Changing a nanobody against a YlbF family regulator

The target was a YlbF family regulator from Halarsenatibacteraceae, possibly a single domain of the protein. The site lay on its helices.

Target sequence: MALIEKAEALADEIVESSEFKEMKRAEKNITEDDEAKELMEEFQSAQQRVQMAQMNGQSLGQDQQKEIQNLQAKMQSNPKISDFIEAQQNFSKVMETVNQTISEAIENSEAGSIITE

Starting nanobody: QVQLQESGGGLVQAGGSLRLSCAVSGISFSFYQPYWYRQAPGKQRELVAIIDFKGKGNYADSAKGRFTISRDNTKNTVYLQMDNLKPEDTAVYYCNARDFPKEYWGQGTQVTVSS

Folding the sequences together gives this model.
């Protein structure tokens, strides 16, 4: 009961964070912009062609590598996609901090019984 | 940090079914591409299933006709329905998400198929 209640409170704080809200807003900006949306879809299609070749035991060709690199450059140049990438990175740091805090607390509890250090 | 958490593994008899789930957090569900991989002991990790942005699944030959990948955007979750399981399907199954510029892996869920 108390553990689950604290986890629910943490989840509430996460979804109310400015980083989460900004990530969702940036995502919406992409889905409402045909150019940005089509570029994301084109990149996804190119990645899938690489993975389909991999499943068939084929190596990645030079043309496929160049296509992926060109699409990555176009995505970094698109302001809505660039904003989304930054927003997602910021939210990912929030989640990393949360996870690291929990992991360190568990490790510190175990570390209190270390004999060999 | 992006988190992928697999669940739904376990022990099942040959011919049985399991449904694996992968809960994804920390990235936009609409833009990342999920993949399912598996790794049997002593073997290289192999790609099993892909789902494209239109919702169409593509499968390794060993999984075709038996496995179905799907996604639920409202739950930010990816599924792998595995039917008619064979002992050769015994492996740790990993969820993978590709989200430019990074790639993320789950911790894996064990699937064991007994004869």
């Amino acid at each position: 009961m108390a553990l689950i209640e604290k986890a629910e409170a943490l989840a509430d704080e996460i979804v109310e964070s400015s980083e989460f809200k900004e990530m969702k807003r940036a995502e919406k900006n992409i889905t409402e912009d045909d150019e940005a949306k089509e570029l994301m879809e084109e990149f996804q299609s190119a990645q899938q062609r690489v993975q389909m070749a991999q499943m068939n035991g084929q190596s990645l060709g030079q043309d496929q590598q160049k296509e992926i690199q060109n699409l990555q450059a176009k995505m970094q140049s698109n302001p809505k996609i660039s904003d989304f990438i930054e927003a997602q990175q910021n939210f990912s740091k929030v989640m990393e901090t949360v996870n690291q805090t929990i992991s360190e607390a568990i490790e510190n509890s175990e570390a209190g019984s270390i004999i060999t250090e | 940090q992006v988190q992928l958490q697999e669940s739904g593994g376990g022990l099942v008899q040959a011919g049985g079914s399991l449904r694996l789930s992968c809960a994804v957090s920390g990235i936009s569900f609409s833009f990342y591409q999920p993949y399912w991989y598996r790794q049997a002991p002593g073997k290289q990790r192999e790609l099993v299933a892909i789902i494209d942005f239109k919702g169409k699944g593509n499968y390794a030959d060993s999984a075709k006709g038996r496995f179905t990948i799907s996604r639920d955007n409202t739950k930010n979750t990816v599924y792998l329905q595995m039917d008619n399981l064979k002992p050769e399907d015994t492996a740790v199954y990993y969820c993978n998400a590709r989200d430019f510029p990074k790639e993320y892996w789950g911790q894996g869920t064990q699937v064991t198929v007994s004869s």

Numbering is sequential along each chain, rather than by an antibody scheme. All structures and binding outcomes here were computed, with no measurements behind them. Each mutant was made from, and compared with, the baseline, meaning the best design so far. The first baseline was the starting nanobody, which could not be placed reliably on the target.

1. Predicted affinity for the D99F mutant went up. The complex now had a defined arrangement, with Phe99 in the binder's CDR3 loop lying against target Met40, Met75, Phe84 and Ile85. Burying a charged aspartate among such nonpolar side chains is costly, so the ring probably suited them much better. This mutant became the baseline.

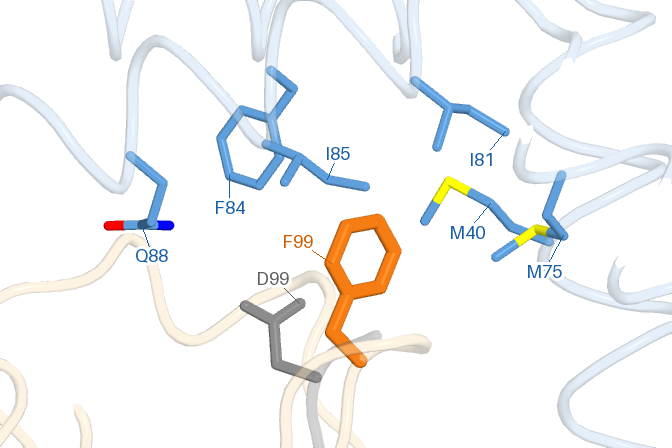
D99F near target Met40, Met75, Phe84 and Ile85, with the old side chain gray, the new one orange and target residues blue. These views use one predicted model apiece and draw its polar contacts as dashes; the description keeps to bonds found in a majority of the models.

2. I27Y+R98M was predicted to bind more weakly than the baseline. In CDR1, Ile27 had rested on target Gln88, whereas tyrosine lay against target Met23 and Phe91. In CDR3, Met98 only grazed target Gln47 and Gln51, as arginine had. Binder Phe99 lost target Met40, so the new aromatic contacts may have come at a cost elsewhere.

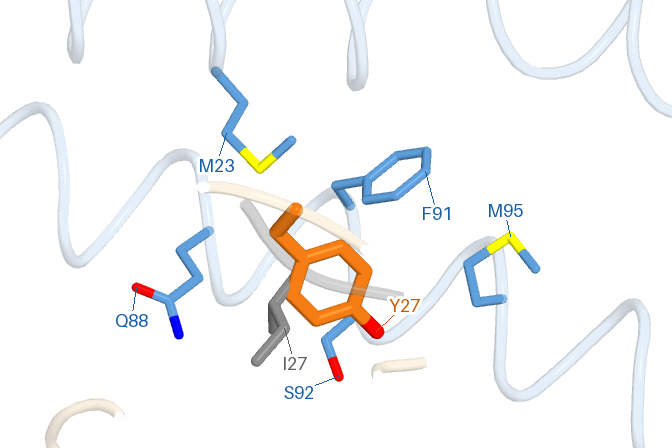
I27Y near target Met23, Gln88 and Phe91.

3. F31W+D52Y made predicted binding weaker, and the binder no longer had a reliable placement. Phe31 in CDR1 had nestled among target Glu27, Ile30, Met40 and Phe84, with a backbone hydrogen bond to target Gln44. Asp52 in CDR2 had touched target Gln48. Either larger replacement could have crowded the interface.

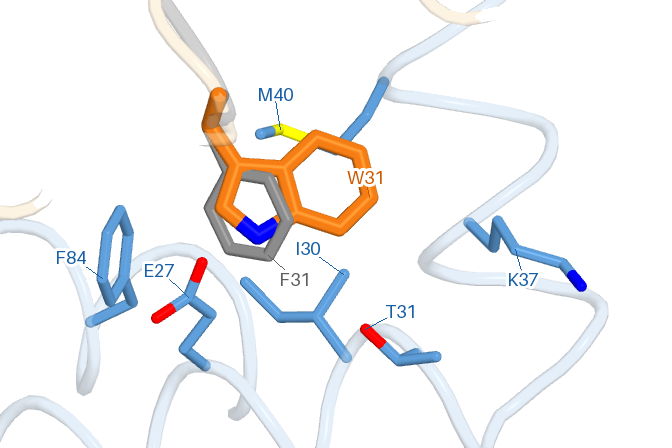
F31W near target Glu27, Ile30, Met40 and Phe84.

4. Per the model, S28D+R98S probably lowered affinity, leaving the binder's position uncertain. Ser28 in CDR1 had touched target Met23 and Phe84 and hydrogen-bonded to target Glu27 and, through backbone, Gln88. Aspartate beside Glu27 would bring negative charges together. That is a plausible cause, although the lightly engaged binder Arg98 was replaced too.

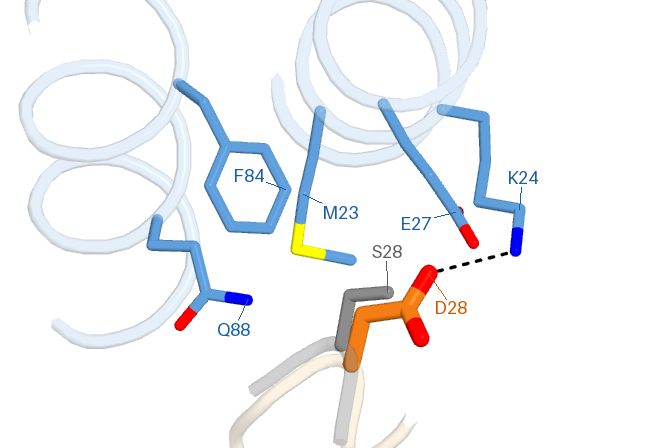
S28D near target Met23, Glu27, Phe84 and Gln88.

5. Predicted affinity for the F31S+F99W mutant went down, and no dependable complex emerged. Both binder phenylalanines had leaned on target Met40 and Phe84. Serine would leave much of that surface uncovered, while tryptophan might be too bulky for it. The two effects could not be separated.

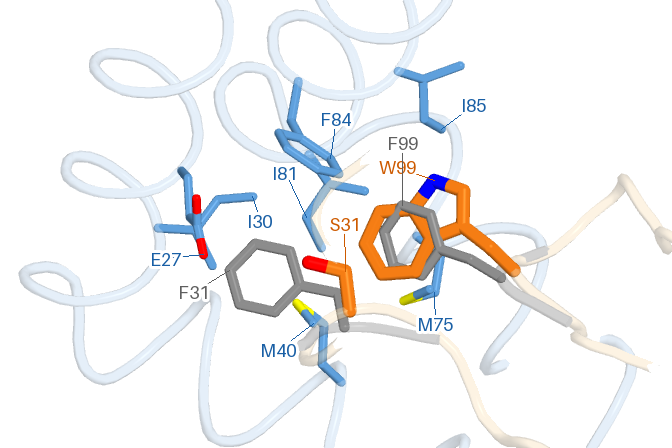
F31S+F99W laid onto the earlier design's pose, near target Ile30, Met40, Met75 and Phe84.

6. I50A+F99D was predicted to bind far more weakly than the baseline, with no settled placement. Ile50 in CDR2 had covered target Gln48, Gln51, Met52 and Met55, a reach that alanine lacks. Restoring binder Asp99 also undid the first gain, which alone might account for much of the loss.

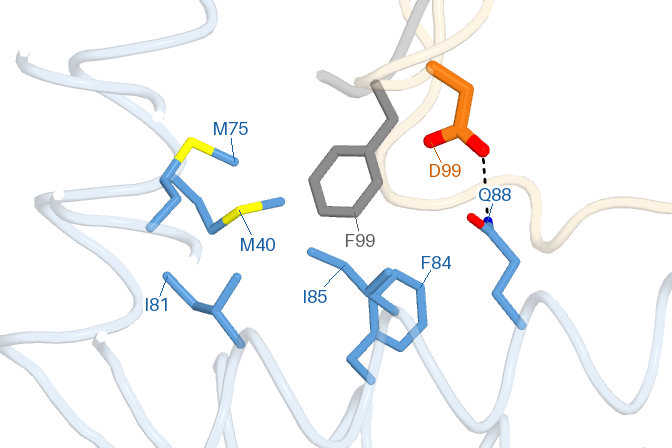
F99D near target Met40, Met75, Phe84 and Ile85.

7. I50M+F100Q left predicted binding about the same. Binder Met50 kept isoleucine's partners. In CDR3, Phe100 had touched target Phe43, Gln72 and Gln76; glutamine kept Phe43 and added target Gln47, including a backbone hydrogen bond. New polar contacts may have offset lost packing, and the baseline stayed.

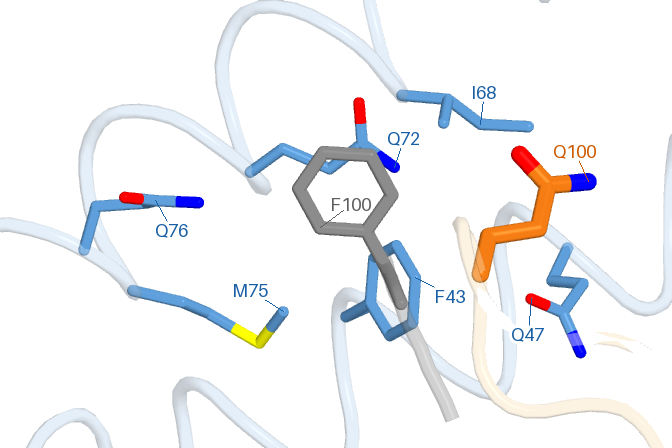
F100Q near target Phe43, Gln47, Gln72 and Gln76.

8. Per the model, D52N+K54R boosted affinity greatly. In CDR2, Lys54 had made no lasting contact, but Arg54 formed salt bridges with target Glu38 and Glu41, despite the like charge of target Lys37 nearby. Binder residue 52 shifted from target Gln48 to Gln44, and binder Gln33 gained hydrogen bonds to target Gln47 and Gln48. Removing an acid and adding arginine's broad charged group plausibly suited this acidic stretch, though neither was tested alone. Both were carried forward.

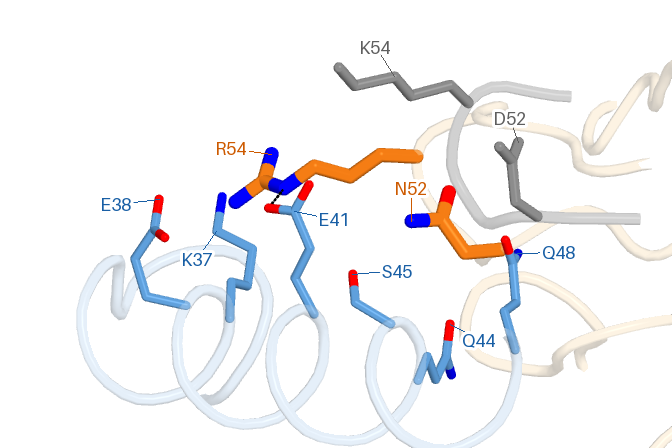
D52N+K54R near target Lys37, Glu38, Glu41, Gln44 and Gln48.

9. Predicted affinity for the Q33P mutant fell sharply. Gln33 in CDR1 had lain against target Gln44 while hydrogen-bonding to target Gln47 and Gln48. Proline, whose side chain cannot form such bonds, merely brushed Gln44. Binder Phe31 also lost its backbone bond to Gln44, suggesting a disturbed loop.

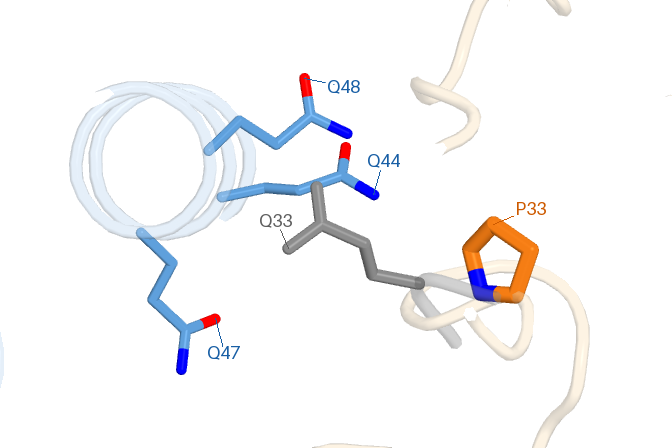
Q33P near target Gln44, Gln47 and Gln48.

10. N52G+R54N was predicted to bind far more weakly than the baseline. Binder Gly52 kept little of asparagine's contact with target Gln44, and the short, neutral Asn54 lost arginine's salt bridges to target Glu38 and Glu41. The hydrogen bonds of binder Gln33 vanished too, hinting that CDR2 helped to position CDR1.

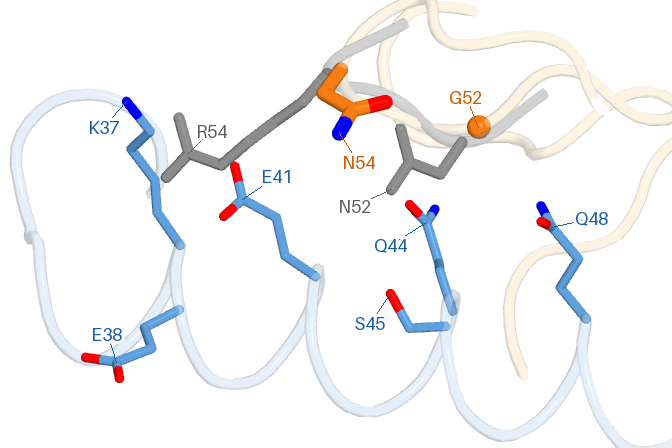
N52G+R54N near target Glu38, Glu41 and Gln44.

11. Q33A made predicted binding much weaker. Alanine still touched target Gln44 but could not hydrogen-bond to target Gln47 or Gln48. Since alanine lacks proline's backbone constraint, the two results together pointed to the glutamine side chain itself, whose amide can both donate and accept hydrogen bonds.

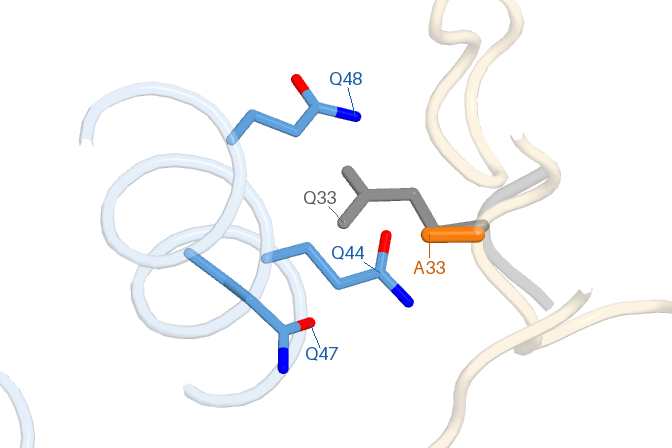
Q33A near target Gln44, Gln47 and Gln48.

12. Per the model, F31G lowered affinity greatly, and the binder could no longer be placed with confidence. This change isolated the ring that had covered target Glu27, Ile30, Met40 and Phe84. Glycine would leave a gap and loosen the loop. Together with the tryptophan and serine mutants, this suggested a space well matched to phenylalanine.

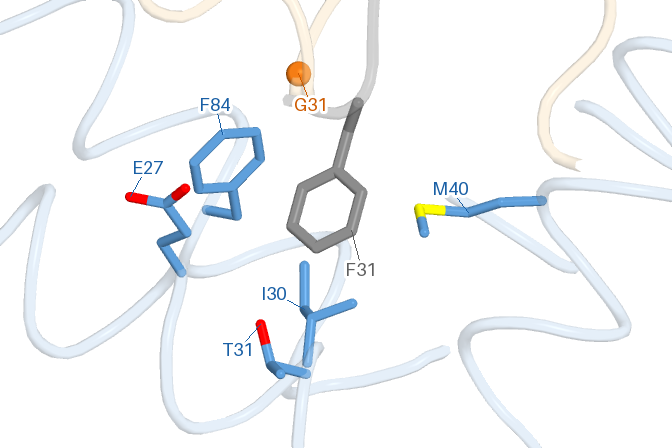
F31G laid onto the earlier design's pose, near target Glu27, Ile30, Met40 and Phe84.

13. Predicted affinity for the Y35N+N52D mutant dropped steeply. Binder Tyr35 had rested against target Gln51, which the shorter asparagine hardly reached. Binder Asp52 left target Gln44 and only skimmed Gln48, while binder Gln33 traded its usual hydrogen bonds for one to Gln51. The returning negative charge may have upset this network, but so may the missing ring.

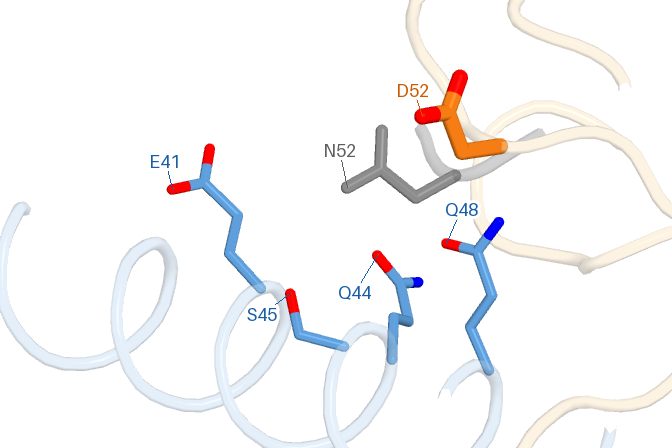
N52D near target Glu41, Gln44 and Gln48.

14. Y32L+P101N was predicted to bind more strongly than the baseline. In CDR1, Leu32 gave up tyrosine's packing and hydrogen bond with target Gln88 and just brushed target Gln44. In CDR3, residue 101 exchanged faint contacts with target Ile85 and Gln89 for one with Gln72. These contacts do not explain the gain. The loops may have settled better, since binder Ser28, Ser30 and Tyr37 gained contacts with target Phe84, Glu27 and Gln51, respectively. Both changes entered the baseline.

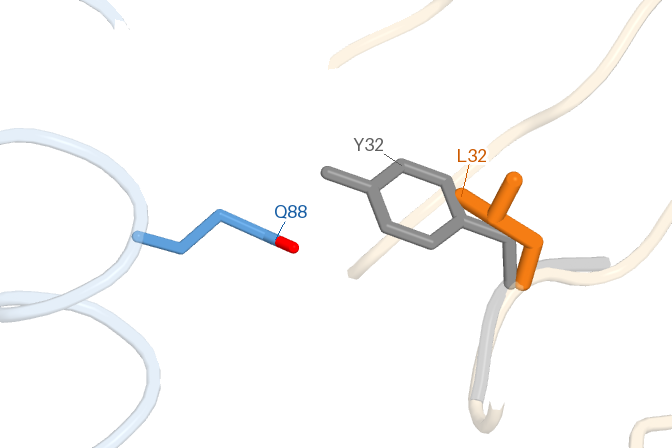
Y32L near target Gln88.

15. I27D+Q33P made predicted binding far weaker and left no trustworthy placement. Aspartate put a charge where binder Ile27 had lain against target Gln88, and proline again removed the side chain that bonded to target Gln47 and Gln48. Q33P had already been damaging alone, so the share due to I27D was unclear.

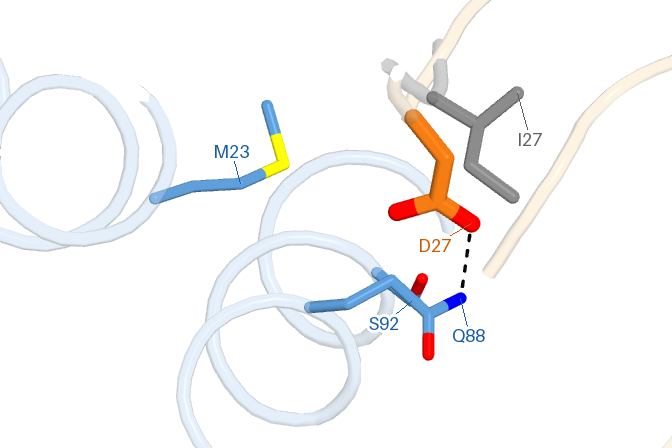
I27D near target Met23, Gln88 and Ser92.

16. Per the model, L32V probably left affinity about the same. Valine, like leucine, made only glancing contact with target Gln44, so this binder position seemed to tolerate either aliphatic side chain. Leu32 stayed in the baseline.

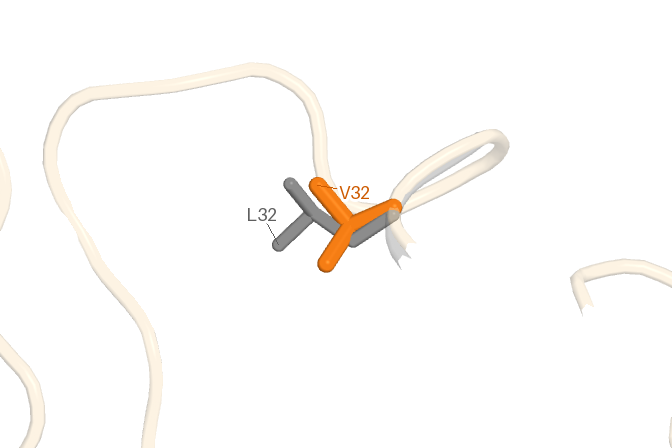
L32V, with no target residue close enough to be drawn.

17. Predicted affinity for the F31T+L32D mutant went far down. Binder Thr31 kept target Glu27, Met40 and the backbone bond to Gln44, but lost Ile30 and Phe84. Binder Asp32 stayed as marginal to Gln44 as leucine had been. Lost nonpolar coverage would agree with the F31G result, although the added charge could also have contributed.

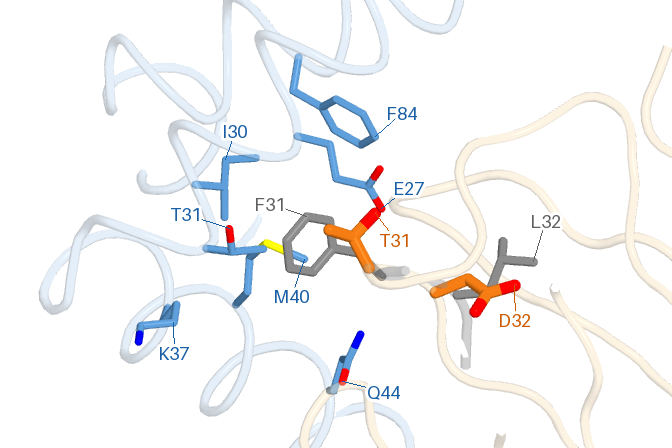
F31T+L32D near target Glu27, Ile30, Met40, Gln44 and Phe84.

18. N58T+N101L was predicted to bind about as strongly as the baseline. In CDR2, Thr58 turned a faint contact with target Gln48 into a hydrogen bond, and in CDR3, Leu101 sat more firmly against target Gln72. However, binder Lys56 lost its backbone bond to Gln48, and binder Asn52 left target Gln44. Gains and losses apparently cancelled, and neither change was kept.

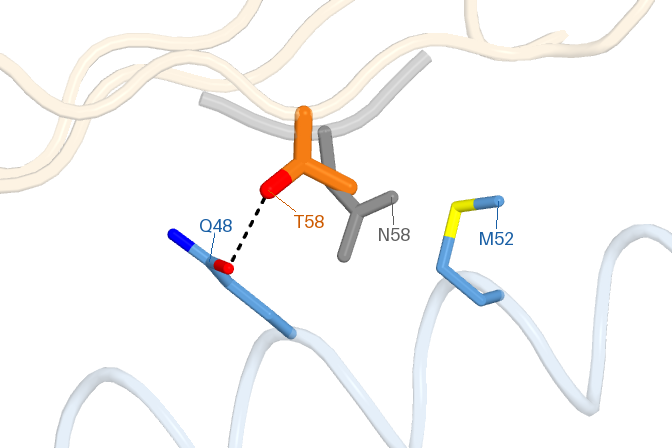
N58T near target Gln48 and Met52.

19. S30I made little difference to predicted binding. Ser30 in CDR1 had both touched and hydrogen-bonded to target Glu27, while isoleucine kept only the packing. That bond was evidently dispensable, or was offset by the larger side chain. The baseline kept serine.

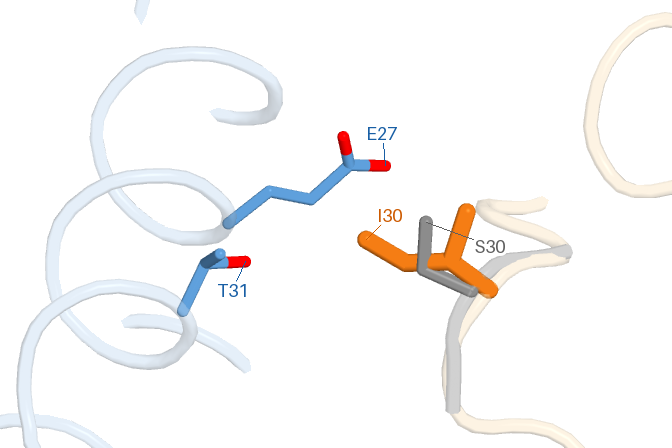
S30I near target Glu27 and Thr31.

The best design overall was mutant 14, carrying Y32L+D52N+K54R+D99F+P101N. It had a confidently modelled interface and was predicted to bind far better than the starting nanobody.

Final sequence: QVQLQESGGGLVQAGGSLRLSCAVSGISFSFLQPYWYRQAPGKQRELVAIINFRGKGNYADSAKGRFTISRDNTKNTVYLQMDNLKPEDTAVYYCNARFFNKEYWGQGTQVTVSS

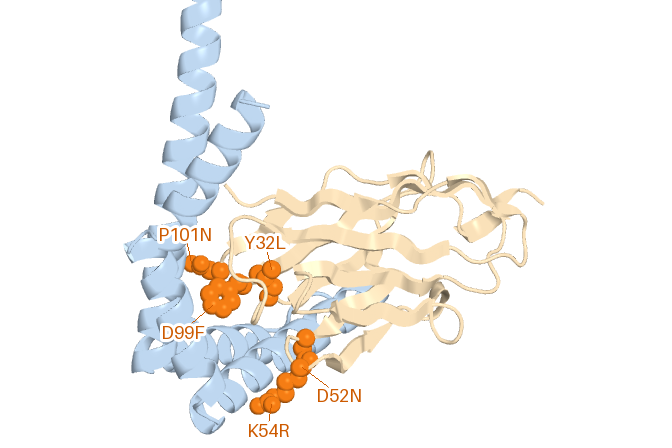
The final complex, with the target pale blue, the binder pale orange and side chains that differ from the start as orange spheres.

The predictions favored a binder that met three kinds of target surface. The nonpolar patch around target Ile30, Met40, Phe84 and Ile85 was best served by phenylalanines at binder positions 31 and 99. The glutamine-rich stretch of target Gln44, Gln47, Gln48 and Gln51 favored the hydrogen-bonding amide of binder Gln33, probably supported by Asn52 and Tyr35. The acidic edge at target Glu41 appeared to suit binder Arg54, judging from paired changes.

The predictions argued most clearly against stripping away the Phe31 ring, replacing Gln33 with alanine or proline, or placing aspartate at binder position 99. More tentatively, they disfavored tryptophan at 31 or 99 and acids at 28 or 52. Binder positions 30, 32, 50, 58, 100 and 101 tolerated some substitutions, but extra contacts there did not by themselves raise predicted affinity.